Scientist: This site mixes greasy side chains, charged groups and exposed backbone, so a binder has to cover the first without stranding the others. The target is a Cro/C1-type HTH DNA-binding domain-containing protein from Selenomonas ruminantium.

Its sequence is: MFFKLNSCYTIDGVMELFDVKHTTKGMMGSANLRTRELTERFNMVADSNYSAQAIDYKIKNRKLKAVDFAIICDICGFEMWYRDRATDALLMALPIEKQLKFIMAAKKMTQEELRQIVTERTGKNISRSSISAKITGENVTVMELQVMADILGCDLKVYQRGTKNDGIEAIF

The starting minibinder, 79 residues long, is: DEERARRERDERLERLRAAVLRYMEAVMETGNADPEGLLDVTRFQTDYRRDRMSEPNEAGLRALEERAARIERRIEASR

Colleague: Two binder helices supply most of the interface. All the structures and binding changes here are computed predictions, not measurements. Each step mutates the best design so far, the parent.

Scientist: Does R49D make it a weaker binder?

Colleague: Yes, it is predicted to be weaker. R49, on the binder's second helix, lies against target W81, L90 and Y159 and hydrogen-bonds to the backbone of D166 and G167. The variant has no reliable placement, but aspartate seems too short and polar for that patch.

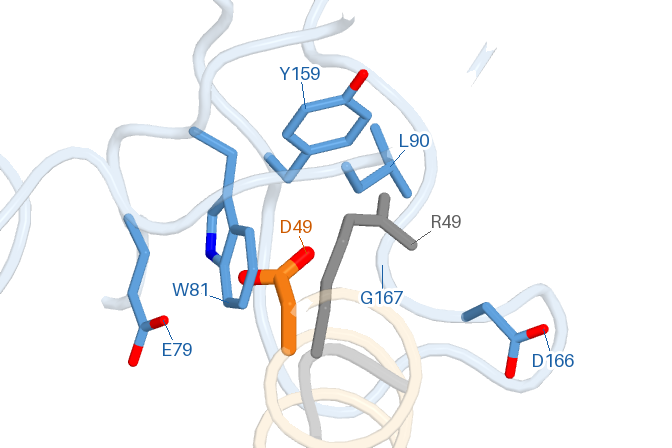
R49D overlaid on the parent's pose near target W81, L90 and Y159, with the old side chain gray, the new one orange and target residues blue. Each close-up shows one of several predicted models, with close polar atoms joined by dashes; the text follows the consensus of the predictions, so the two can differ.

Scientist: With M24Y/Y48F, would it hold on more firmly?

Colleague: No, less firmly in the model. M24, on the first helix, touches target K98, Q99 and F102, while binder Y48 meets target M92. No clear bound arrangement emerges, and either mutation could be responsible.

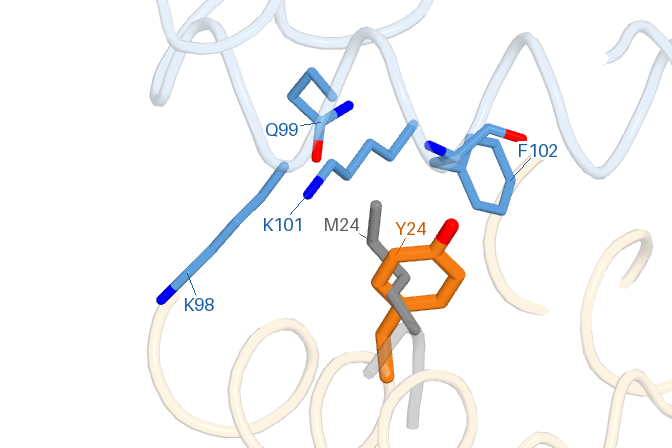
M24Y beside target K98, Q99 and F102.

Scientist: How does R17V/Q45M change affinity?

Colleague: It probably lowers it, by the prediction. Both original residues touch target M92, and they hydrogen-bond to the target backbone, R17 at L94 and Q45 at M92. The new pose is uncertain, but neither replacement side chain can donate a hydrogen bond.

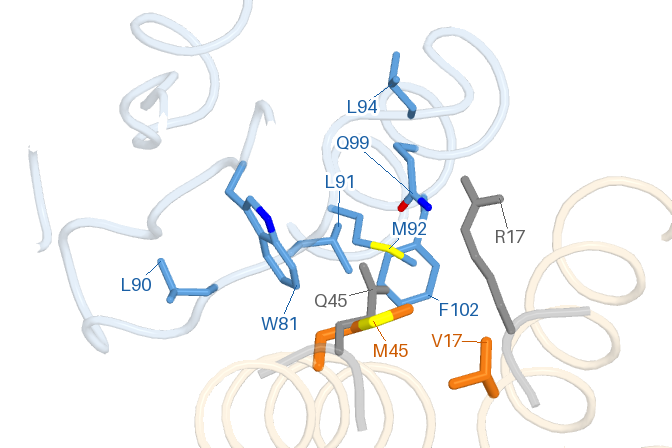
R17V/Q45M with target L91, M92 and L94.

Scientist: Does Y48T/R50K weaken binding?

Colleague: Yes, predicted binding is weaker. Binder Y48 rests on target M92, and binder R50 on target D166. Threonine may cover less of the methionine, though without a dependable pose the cause stays open.

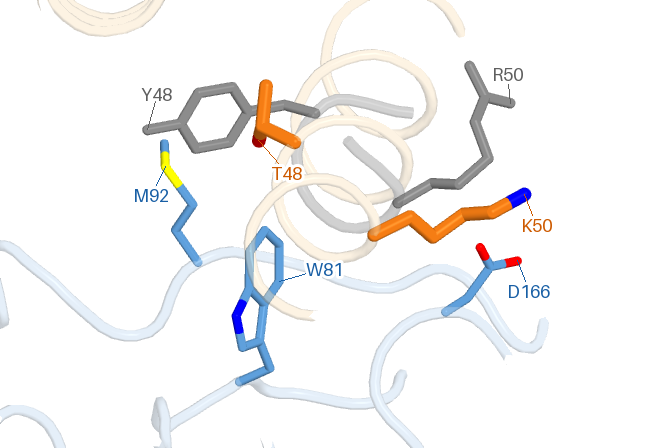
Y48T/R50K overlaid on the parent's pose near target W81, M92 and D166.

Scientist: Would Q45A give a firmer hold?

Colleague: No, the modelled hold is far looser, with no settled pose. Binder Q45 fits against target L91 and M92 while bonding to the M92 backbone. Alanine removes both reach and amide, so this lone mutation suggests the glutamine is an anchor.

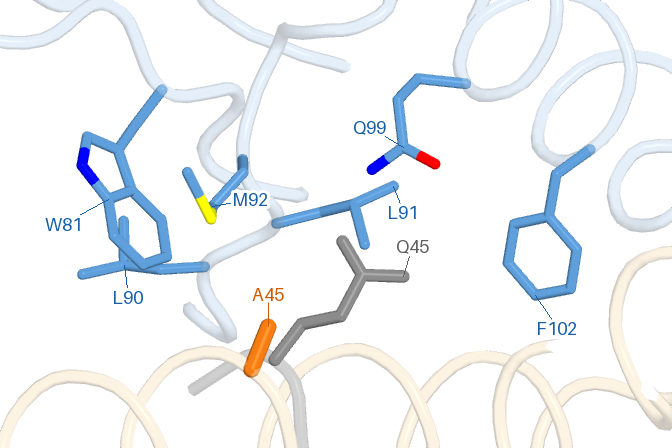
Q45A beside target L91, M92 and Q99.

Scientist: What does V41W/Q45L do to affinity?

Colleague: It is expected to lower it sharply. Binder V41 sits against target F102, where tryptophan may be too large, and leucine cannot make the glutamine's bond to target M92. The variant cannot be placed confidently, so both explanations are inferences.

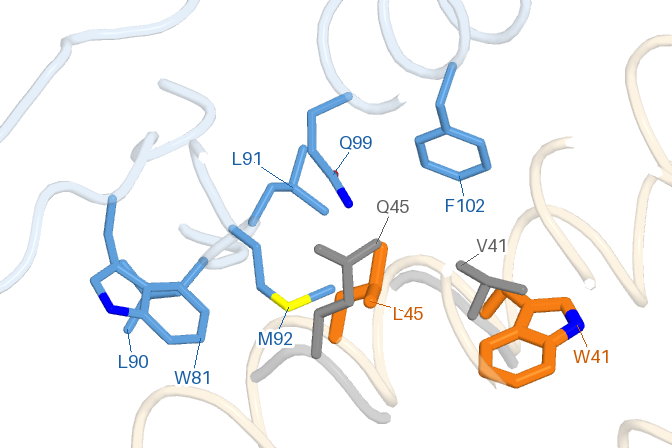
V41W/Q45L overlaid on the parent's pose near target L91, M92 and F102.

Scientist: Is A33V/R49D a weaker binder?

Colleague: Yes, weaker as computed, and its pose is unresolved. A33, in a binder loop, only grazes target A105. R49D already loses on its own, so giving up arginine's contacts with target W81, L90 and Y159 could be explanation enough.

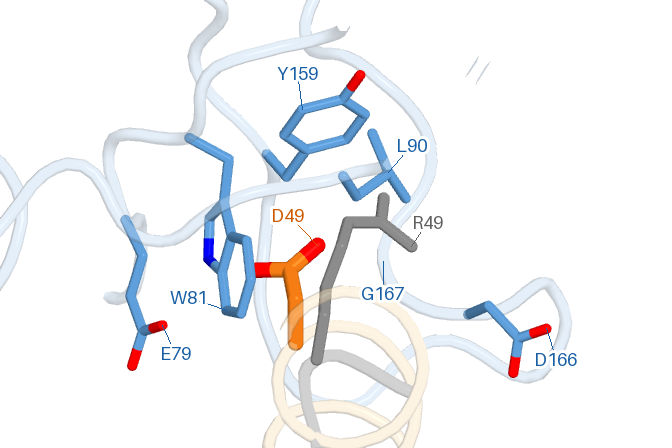
R49D overlaid on the parent's pose near target W81, L90 and Y159.

Scientist: Would the binder grip more tightly with Q45Y?

Colleague: No, much less tightly in the prediction, which finds no convincing pose. Tyrosine can hydrogen-bond, but its rigid ring probably cannot put a donor where glutamine meets the backbone of target M92.

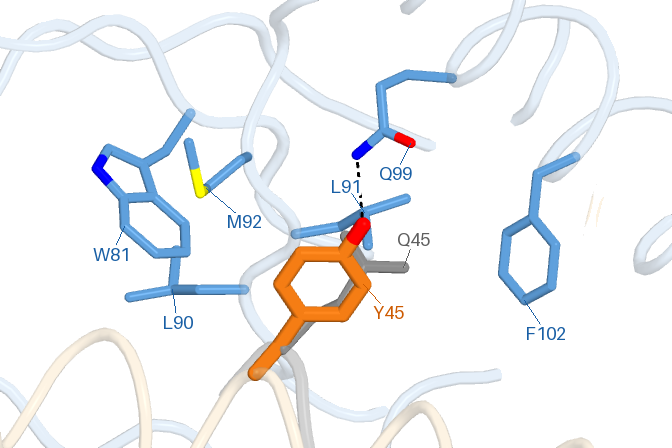
Q45Y among target L91, M92 and Q99.

Scientist: How does L21Y/D51K affect affinity?

Colleague: It raises predicted affinity, and this becomes the parent. Binder L21 touches target P95, whereas tyrosine spans both P95 and M92. Binder V20 also gains packing against that methionine, while binder R17 and Q45 lose theirs. Position 51 makes no lasting target contact before or after, so the broader ring is the likelier cause, though it isn't tested alone.

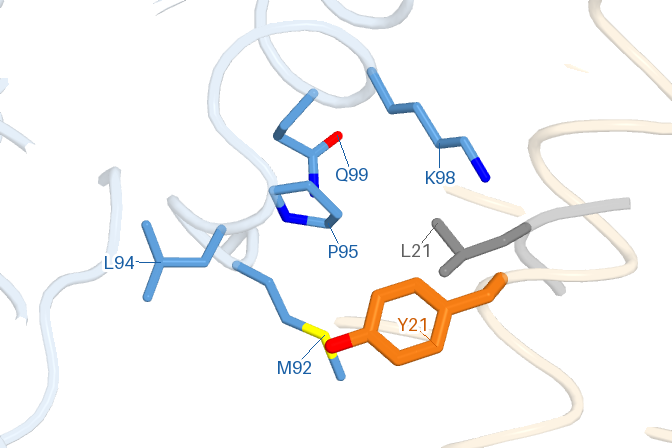
L21Y beside target M92, L94 and P95.

Scientist: Does Q45A/Y48F weaken this parent?

Colleague: Yes, greatly, according to the model. Here binder Q45 bonds to target Q99 as well as the M92 backbone, and binder Y48 still leans on M92. The variant's pose is unclear, but the loss echoes Q45A alone.

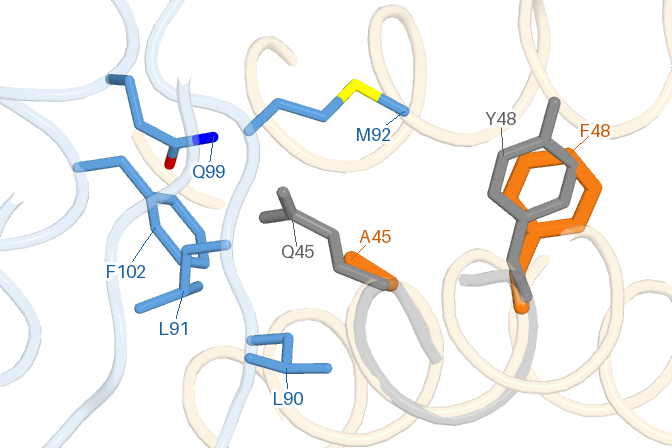
Q45A/Y48F overlaid on the parent's pose near target L91, M92 and Q99.

Scientist: Would Q45N/R49E hold the target more firmly?

Colleague: No, far less firmly as modelled, with no trustworthy placement. Asparagine keeps the amide but may fall short of target M92 and Q99. Glutamate would bring negative charge against target W81, L90 and Y159. Either could hurt.

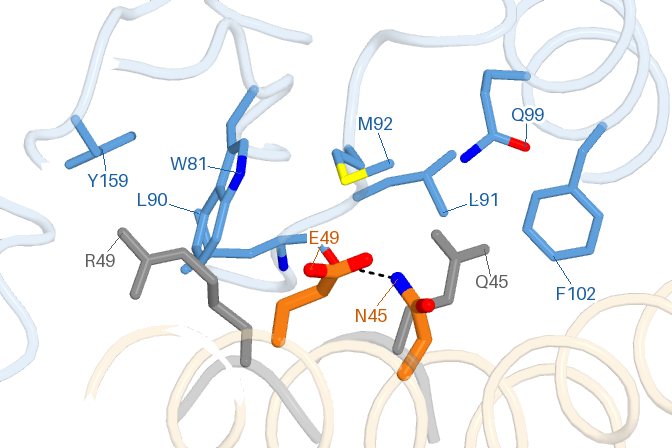
Q45N/R49E with target W81, M92, Q99 and Y159.

Scientist: What happens to affinity with R17Y/V41F?

Colleague: Predicted affinity falls steeply. In this parent R17 only brushes target M92, while binder V41 contacts target F102. Crowding there would also fit the V41W result, but neither variant isolates position 41 or yields a reliable pose.

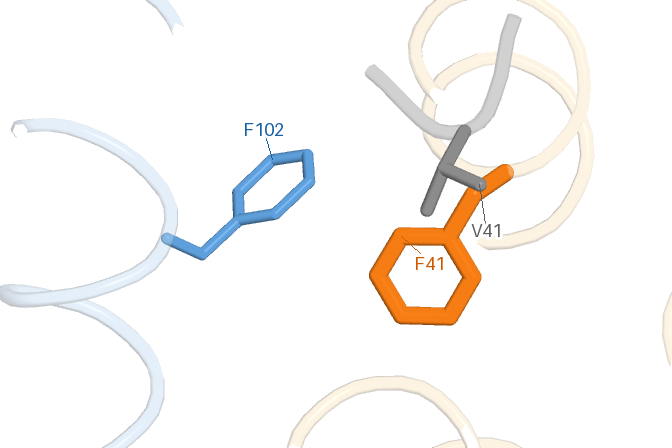
V41F beside target F102.

Scientist: Does R49M make binding weaker?

Colleague: No, it is predicted to be much stronger, and the mutation is kept. Methionine retains arginine's contacts with target W81, L90 and Y159 and adds M92. Binder Y21 and R50 gain packing on target L94 and L90 respectively, while binder T42 loses target L91. This hydrophobic patch apparently prefers a flexible chain with no charge to bury, which also fits the aspartate and glutamate results.

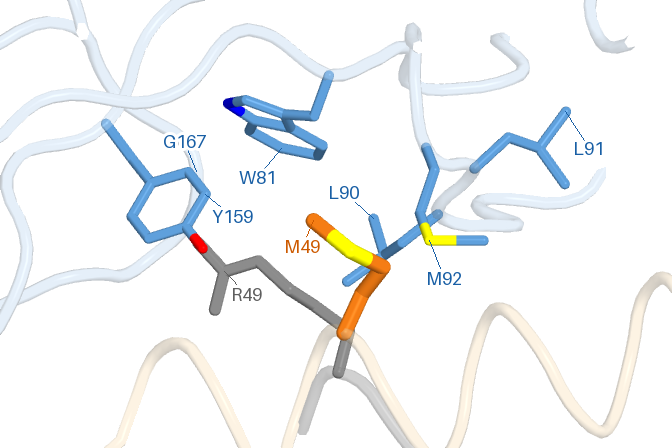
R49M among target W81, L90, M92 and Y159.

Scientist: With M24Q/R52V, would the hold be firmer?

Colleague: Yes, firmer in the model, so both carry forward. Binder Q24 keeps contact with target F102, gives up K98 and hydrogen-bonds to Q99. Binder R52 has a salt bridge to target E79 and a hydrogen bond to Y159, but sits near the target's positive R161. Valine removes that likely repulsion and nestles against Y159. Binder R17 now pairs with target E79, and binder T46 touches target A89. The two mutations' shares cannot be separated.

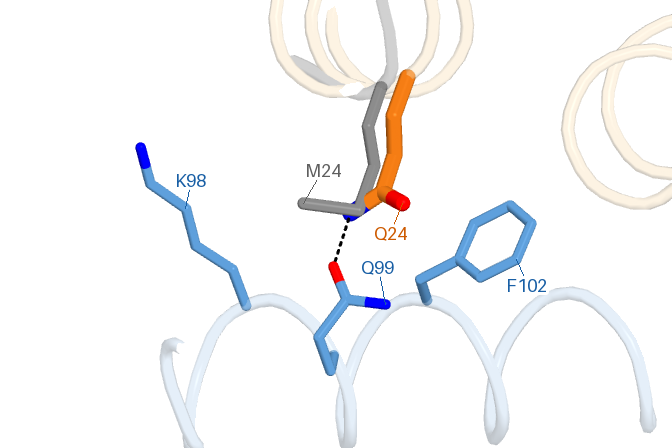
M24Q beside target K98, Q99 and F102.

Scientist: How does Q24F/M49F change affinity?

Colleague: It lowers computed affinity a great deal. Binder F24 touches target Q99 but loses the hydrogen bond and the F102 contact. Binder F49 trades target M92 for I168. The whole binder shifts, gaining some contacts while its M28 and L38 leave target A105. The rings may be too bulky for the parent's fit.

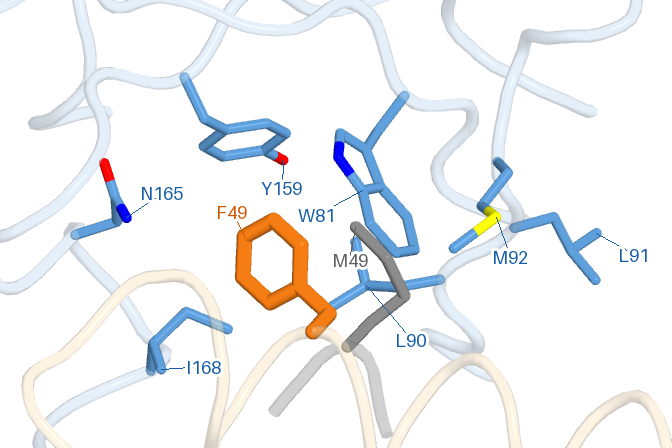
M49F among target W81, M92, Y159 and I168.

Scientist: Does Q45L/M53P weaken the binder?

Colleague: Yes, predicted binding is far weaker, with no definite pose. Leucine again removes the amide at 45. Binder M53 lies on target W81 and Y159 and bonds through its backbone to target N165. Proline lacks a backbone NH and may distort that end of the helix.

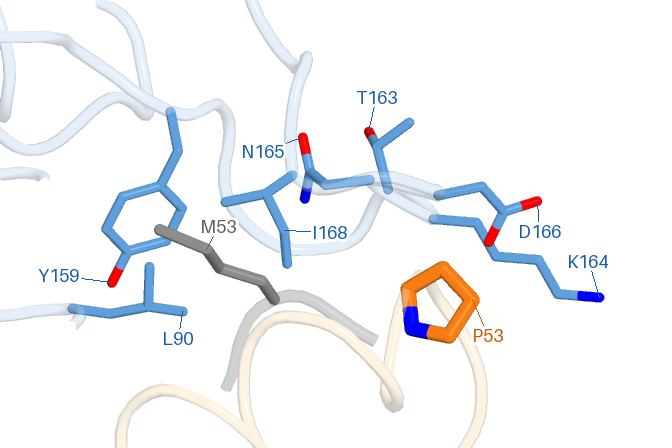
M53P overlaid on the parent's pose near target Y159 and N165.

Scientist: Would Q24L/T46F bind more firmly?

Colleague: No, it is expected to bind far less firmly. Leucine cannot keep the hydrogen bond to target Q99. Binder T46 sits close to target A89 and L90, bonding to the L90 backbone through both its own backbone and its side chain. Phenylalanine has no hydroxyl and might push the chains apart, though its placement is uncertain.

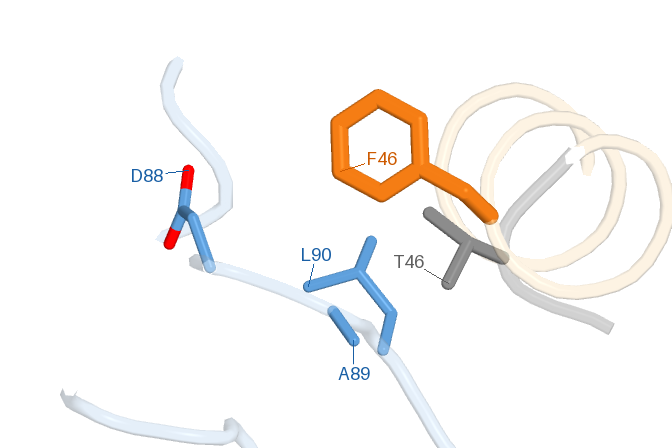
T46F overlaid on the parent's pose near target D88, A89 and L90.

Scientist: Which design comes out best overall?

Colleague: The one carrying L21Y/M24Q/R49M/D51K/R52V, predicted to bind far better than the start: DEERARRERDERLERLRAAVYRYQEAVMETGNADPEGLLDVTRFQTDYMRKVMSEPNEAGLRALEERAARIERRIEASR

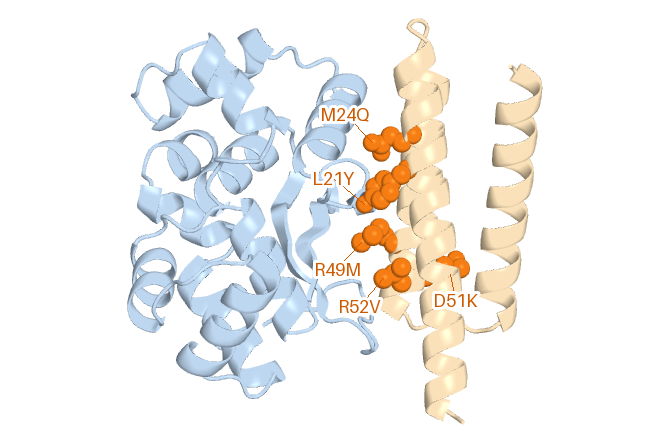
The final complex, with the target pale blue, the binder pale orange and side chains that differ from the start as orange spheres.

Scientist: So what does this target want from a binder?

Colleague: The predictions favor hydrophobic cover around well-placed hydrogen bonds. The clearest evidence is for glutamine at binder position 45, bonding to target Q99 and the M92 backbone, and methionine at 49, against target W81, L90, M92 and Y159.

Paired mutations give more tentative support to tyrosine at 21 over target P95, glutamine at 24 beside target Q99, and valine at 52 on target Y159. They also suggest keeping the binder's small V41, its backbone-bonding T46, and the packing of Y48 and M53.

The predictions argue against replacing Q45, or putting negative charge at 49. Less certainly, they disfavor aromatic bulk at binder positions 24, 41, 46 and 49.